# Side-chain replacements in a minibinder against LpqN

The site on the mycobacterial lipoprotein LpqN sets a strand edge beside a helix. A binder must satisfy exposed backbone groups while covering a surface that mixes hydrophobic and charged side chains. All structures and outcomes below came from a structural model and, though plausible, remain unverified predictions.

Target sequence: MPGIVTTHPEHIPPDTVACSPSLTGEGRATLASVSDPAAPRITISVPDGWTSTPGSGATALTLTGPNGMSATVTIAPTDRQPDSAFLAYTASLGGSMRRLNFLVTGVPFCGFSSELLTGALQGSSGPIEFADRIAHIWTNTKNYLVAIHLEGPAAVPGFRSAKSALMQNFAVLIP

Starting binder: MSLREIFKAVLREVYKNMKPGMEISFDFVLEDDEPYLSVEDDKGNEAVFREGDNNEEKLAEWIEKVKESHQ

A model of the two together, with the target as the first chain:
Amino acid sequence: MPGIVTTHPEHIPPDTVACSPSLTGEGRATLASVSDPAAPRITISVPDGWTSTPGSGATALTLTGPNGMSATVTIAPTDRQPDSAFLAYTASLGGSMRRLNFLVTGVPFCGFSSELLTGALQGSSGPIEFADRIAHIWTNTKNYLVAIHLEGPAAVPGFRSAKSALMQNFAVLIP
Amino acid sequence: MSLREIFKAVLREVYKNMKPGMEISFDFVLEDDEPYLSVEDDKGNEAVFREGDNNEEKLAEWIEKVKESHQ
Repeated sequence: MPGIVTTHPEHIPPDTVACSPSLTGEGRATLASVSDPAAPRITISVPDGWTSTPGSGATALTLTGPNGMSATVTIAPTDRQPDSAFLAYTASLGGSMRRLNFLVTGVPFCGFSSELLTGALQGSSGPIEFADRIAHIWTNTKNYLVAIHLEGPAAVPGFRSAKSALMQNFAVLIP
Repeated sequence: MSLREIFKAVLREVYKNMKPGMEISFDFVLEDDEPYLSVEDDKGNEAVFREGDNNEEKLAEWIEKVKESHQ
């Protein structure tokens, strides 16, 4: 699968920062973290007009945007290798949904295994457009699956800009 | 085999055979009286899977077309 990085884990020195988001005129640097001290800490650039709230459990951050858009950052440990973890994530799409379409793109992110999912689903209140950036991150103790999920009403203005702002560049701090 | 089990099987084969630069799209429809899964690569190779079809053979044939188109 494309987007998979070499299978041997590299040792990452503690407090290593990978892929810092640009802060110049493009948004606010915002920390997404969970209570697990071994989990990576994620810094994203939250666009103007968006608000953020700390999440609970595996949800590190909840984001609310204009025009009914919303996003989440989740950080959870995984025992699965990258290809198996991405398969499980993608296979769970649409859970109880009746209609789902999407495109799979595999491209590494900052030296981590990663995939991008983009598509639409039929929600209970109408069609929803979505995008997910998923990264498989080795820390010095465990593997973690980090997911950024963006959704909004189908054809919502600004969806493509939001996807770009939230998913193209985020920093990873390995504790 | 349910349509969700077919989806997982198709997805597994896609992940096994996908190469850099490929774009694979899925259309998964469970509603109404004709549920289906369709899959299409970026070269226009398409397959449609329905419960009761010989989906193992369809999947194998589609994968070979994808490989031939992306050599």

The 71-residue binder laid its first strand along the target strand and its first helix against the target helix. Each variant was made from, and compared with, the best design so far, termed the reference.

## Pro20His + Phe26Asp

According to the prediction, this variant bound far worse than the reference, and it could not be placed reliably. Binder loop residue Pro20 had touched target Pro2, while strand residue Phe26 had covered target Phe102 and Val104. Burying a carboxylate against those hydrophobic residues was probably costly.

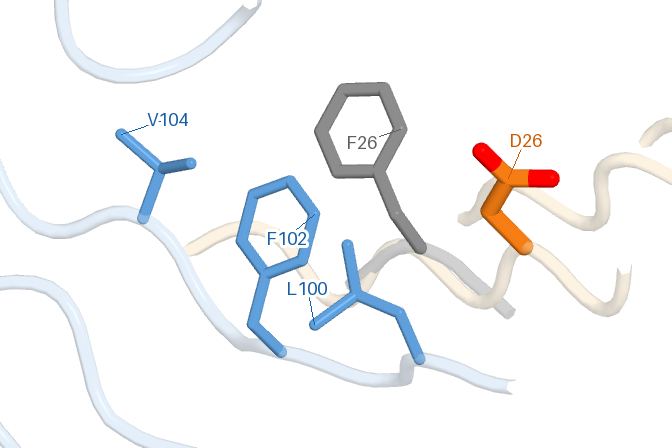
Phe26Asp overlaid on the earlier pose near target Leu100, Phe102 and Val104, with the old side chain gray, the new one orange and target residues blue. In every panel, a dashed line is a polar contact in that particular model; the discussion ignores those that don't recur across predictions.

## Arg12Asn + Ser25Arg

For this pair, the model expected binding to hold. In the binder helix, Asn12 kept arginine's contact with target Leu87. On the strand, Arg25 only grazed the target, much as serine had, suggesting that neither side chain contributed much.

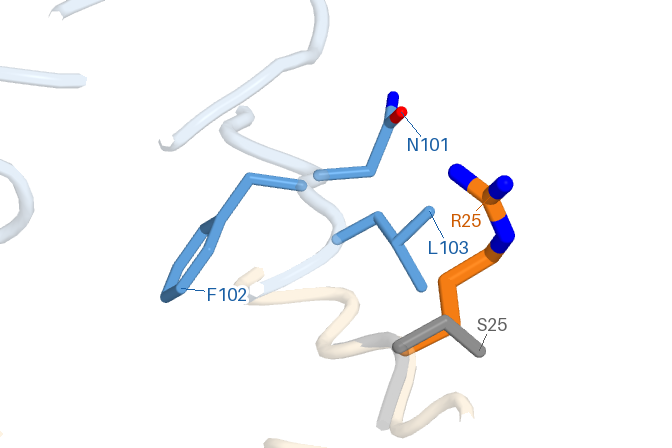
Ser25Arg near target Asn101, Phe102 and Leu103.

## Met22Gly + Val29Ala

These strand replacements gave a much worse predicted binder. Ala29 retained little of valine's contact with target Arg99, and binder Tyr15 lost its hydrogen bond to target Thr90. Met22 had scarcely reached the target, so any harm from glycine may have come from loosening the strand.

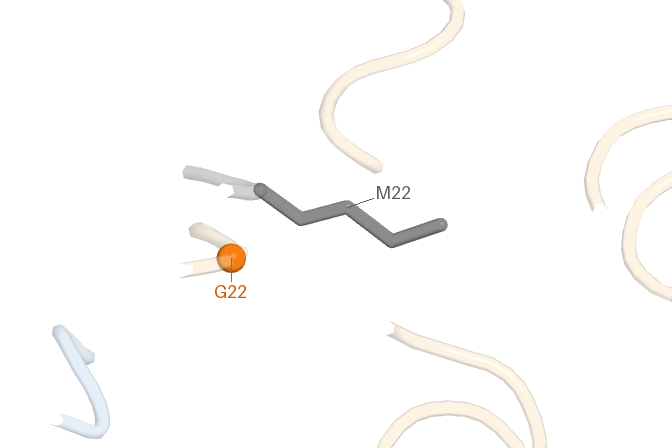
Met22Gly, with no target residue close enough to draw.

## Leu11Asn + Tyr15Val

The prediction put this variant far below the reference, with no dependable binding mode. In the binder helix, Leu11 had rested on target Leu87, Thr90 and Ala91. Tyr15 had contacted target Met1, Phe86 and Leu87 and hydrogen-bonded to Thr90 and Glu115. A polar amide and a short side chain presumably could not fill this space.

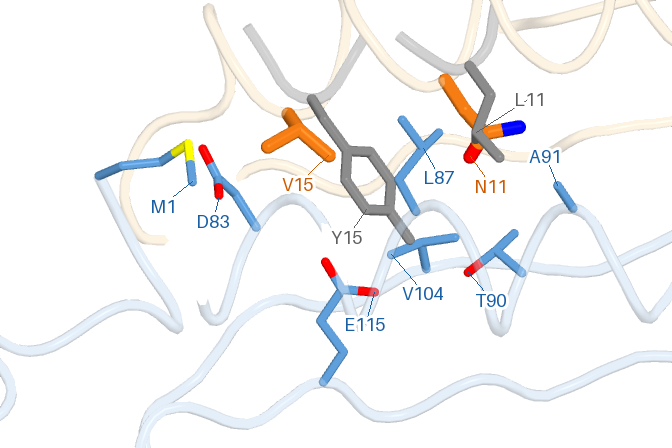
Leu11Asn + Tyr15Val near target Leu87, Thr90, Ala91 and Glu115.

## Tyr15Ser + Glu23Met

Here the model expected binding to fall sharply. Binder Ser15 reached only target Met1, whereas strand residue Met23 preserved glutamate's contact with target Leu103. A hydroxyl without the ring's reach and bulk seemed insufficient.

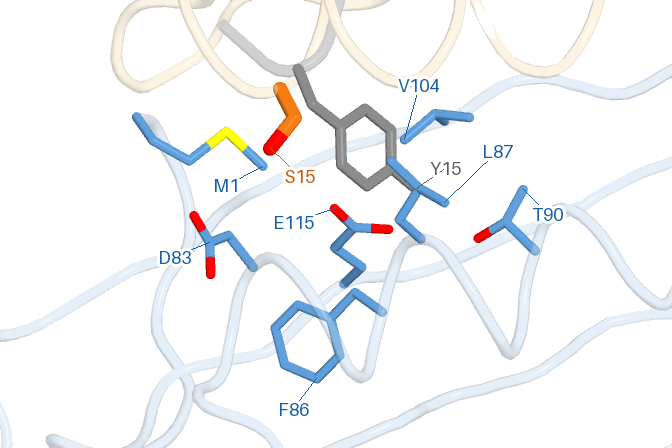
Tyr15Ser near target Met1, Phe86, Leu87, Thr90 and Glu115.

## Tyr15Lys + Glu23Ile

The modelled result was a much weaker binder. Binder Ile23 still touched target Leu103, and Lys15 formed a salt bridge with target Glu115. However, the ring's packing disappeared, as did the backbone bond from binder Ile24 to target Val104. Charge pairing apparently could not substitute for tyrosine.

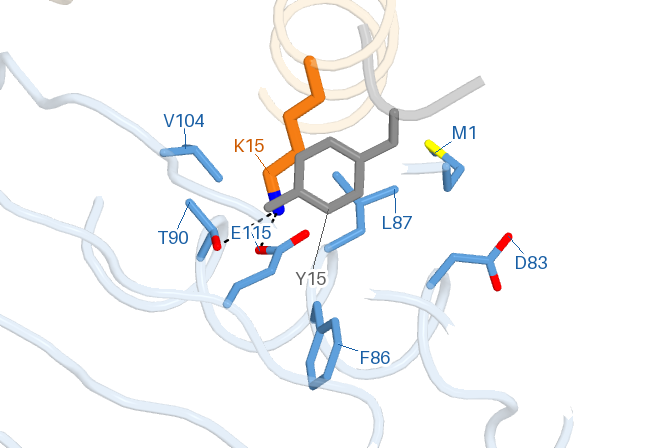
Tyr15Lys near target Phe86, Leu87, Thr90 and Glu115.

## Arg4Val + Ile24Lys

This variant was predicted to bind far less well, and its position was uncertain. Binder helix residue Arg4 had hydrogen-bonded to the backbone of target Gly95 and Met97, which a valine side chain cannot do. Ile24 had paired with target Val104, a hydrophobic neighbour probably ill suited to lysine.

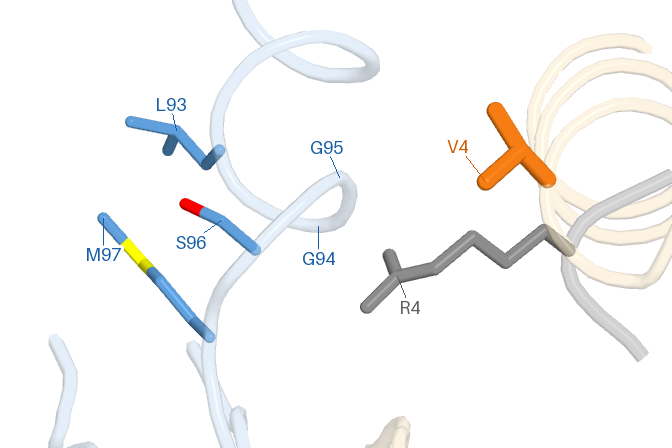
Arg4Val near target Gly94, Gly95 and Met97.

## Met22Phe + Phe28Leu

For these strand replacements, the model expected binding to rise, and the variant became the reference. Binder Phe22 gained a backbone bond to target Gly106, while Leu28 kept the backbone bond to target Leu100 but lost the ring's packing there. Binder Met18 also bonded to the backbone of target Gly3. Extended backbone pairing may have outweighed the lost packing, although neither replacement was tested alone.

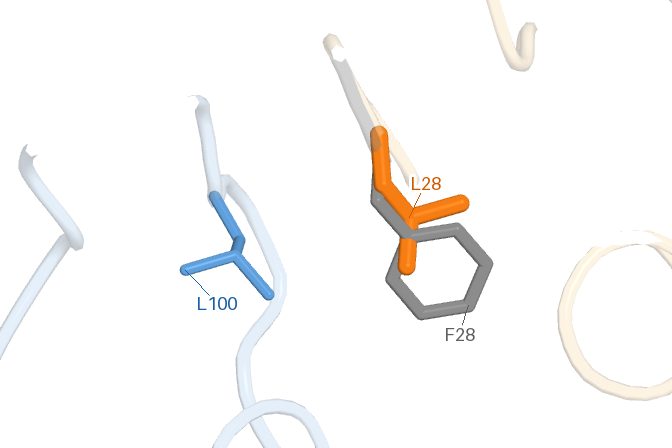
Phe28Leu beside target Leu100.

## Met18Arg + Ser25Phe

This combination made a worse predicted binder. In the binder loop, Arg18 exchanged methionine's backbone bond to target Gly3 for contact with Ile4 and a salt bridge to Glu115. Phe25 lay against target Asn101, Phe102 and Leu103, but binder Ile24 lost its packing with target Val104. The new contacts apparently did not repay the losses.

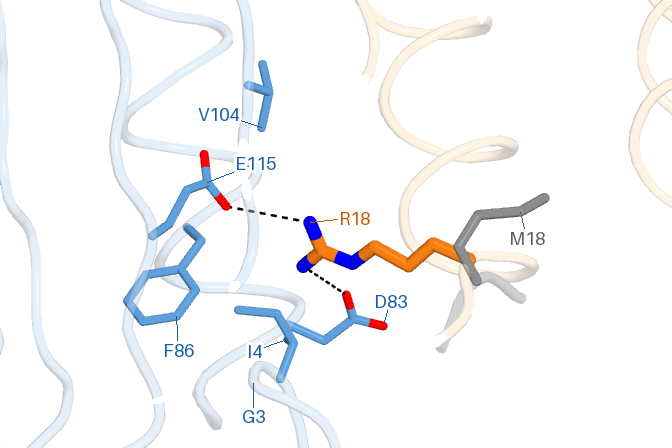
Met18Arg near target Gly3, Ile4 and Glu115.

## Ile24Val + Glu31Asp

According to the prediction, this variant bound better, and it was carried forward as the reference. Binder Val24 kept the backbone bond to target Val104 but gave up packing against it, while Tyr15 gained that contact. In the loop after the strand, Glu31 had by then merely touched target Arg99. Asp31 formed a salt bridge with that arginine and a backbone bond to target Arg98, so the shorter acid may have fitted better, though Val24 could also have contributed.

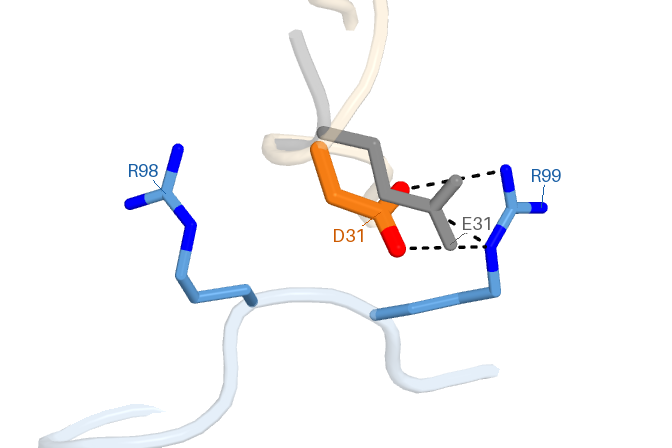
Glu31Asp beside target Arg98 and Arg99.

## Met18Tyr + Phe26Trp

Binding was expected to drop steeply with this pair. Binder Met18 had lain against target Ile4, Val104 and Gly106, but Tyr18 met Met1 and Pro2 instead. Trp26 kept target Phe102 and lost Val104. As binder Tyr15 also lost contacts, the larger side chains may have crowded the interface.

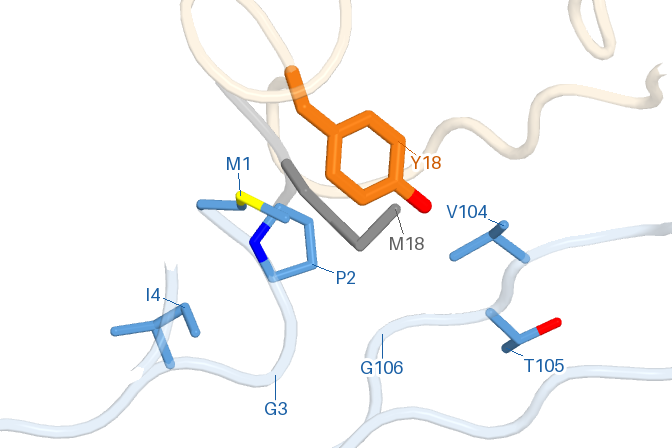
Met18Tyr near target Met1, Pro2, Ile4 and Val104.

## Met18Ser + Phe26Leu

These replacements left predicted binding about the same, and the reference was retained. Binder Ser18 traded methionine's packing for a hydrogen bond to target Glu115, which Tyr15 relinquished. Leu26 kept target Phe102 but lost Val104. New contacts from the binder helix to both residues may have compensated.

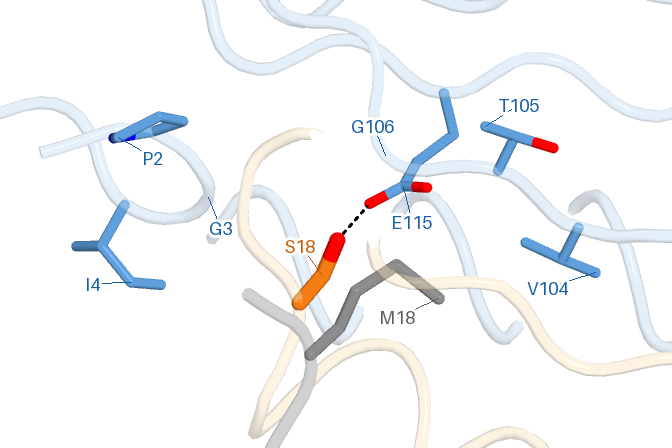
Met18Ser near target Ile4, Val104 and Glu115.

## Arg4Lys + Met18Ser

The prediction showed no appreciable difference in binding, so the reference stood. Binder Lys4 still hydrogen-bonded to the backbone of target Gly94 and Gly95. It lost target Met97 but avoided arginine's close approach to the like-charged Arg98, possibly an even trade. Binder Ser18 again bonded to target Glu115 in place of Tyr15.

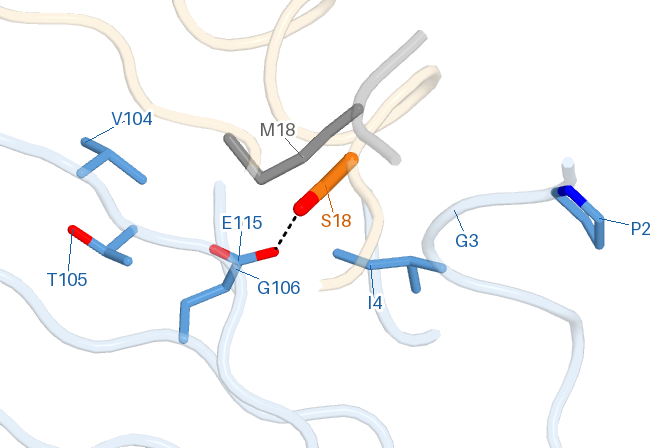
Met18Ser beside target Ile4, Gly106 and Glu115.

## Phe26Leu + Asp31His

For this variant, the model expected binding to fall. Binder Leu26 again lost target Val104, and His31 touched target Arg98 without aspartate's backbone bond or its salt bridge to Arg99. Because Leu26 had been tolerated alongside Ser18, removal of the acid was the likelier cause.

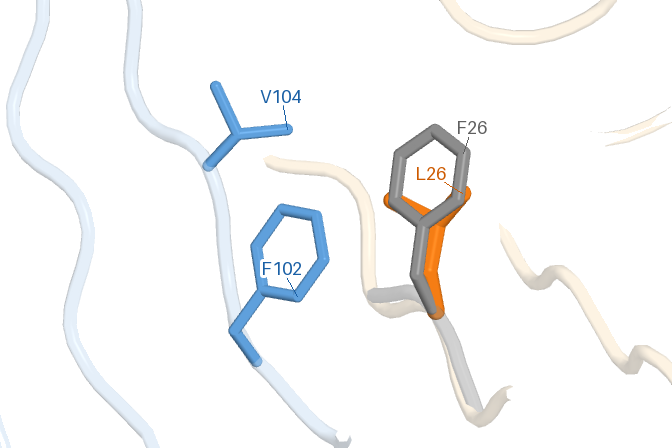
Phe26Leu near target Phe102 and Val104.

## Arg4Ser + Lys16Met

These helix replacements produced a far worse predicted binder. Binder Ser4 made no lasting target contact, and Met16 only brushed target Met1, where lysine had been free of steady contacts. Binder Tyr15 also lost packing. Serine was presumably too short to reach the backbone at the end of the target helix, as arginine and lysine had.

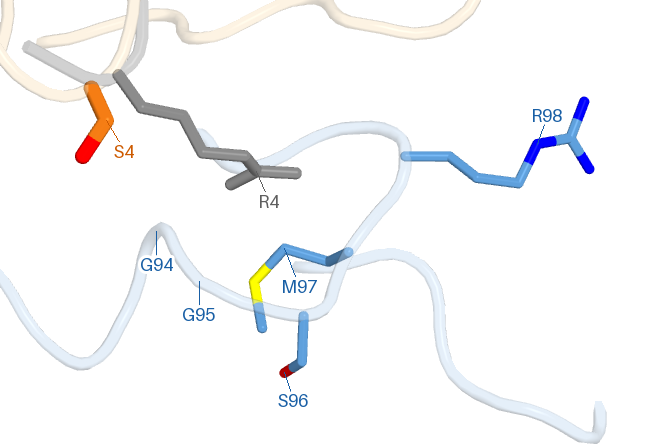
Arg4Ser near target Gly94, Gly95 and Met97.

## The resulting design

The best design carried Met22Phe + Ile24Val + Phe28Leu + Glu31Asp. It was predicted to bind far better than the starting design, with a confidently modelled interface.

Final binder: MSLREIFKAVLREVYKNMKPGFEVSFDLVLDDDEPYLSVEDDKGNEAVFREGDNNEEKLAEWIEKVKESHQ

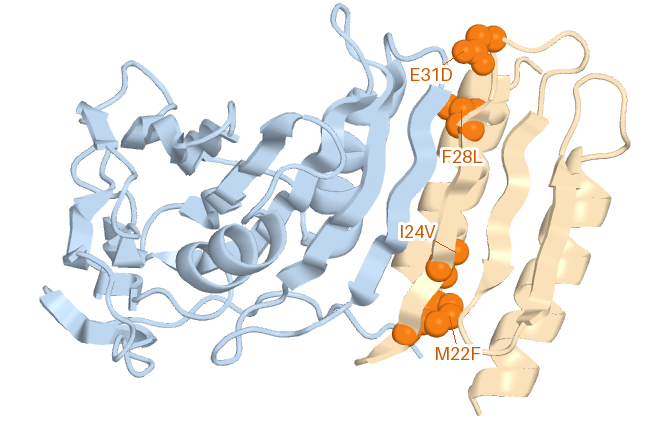
The final complex, with the target pale blue, the binder pale orange and the side chains that differ from the start as orange spheres.

## What the predictions favored

The predictions favored backbone pairing from binder residues 21 to 31 along target Gly106 to Arg98, with hydrophobic residues at 22, 24, 26 and 28. Position 26 suited phenylalanine, or leucine in one context, whereas variants with aspartate or tryptophan fared badly. Position 31 suited aspartate, facing target Arg99.

On the binder helix, the model favored a long, basic hydrogen-bond donor at position 4, leucine at 11 against the target helix, and tyrosine at 15, combining packing with bonds to target Thr90 and Glu115. Loop position 18 accepted methionine or serine, and positions 12 and 25 tolerated some polar change.

Because replacements came in pairs, these assignments were inferences. The predictions argued against short side chains at binder position 4, loss of the ring at 15, bulky residues at 18, glycine at 22 and charges beside target Phe102 and Val104.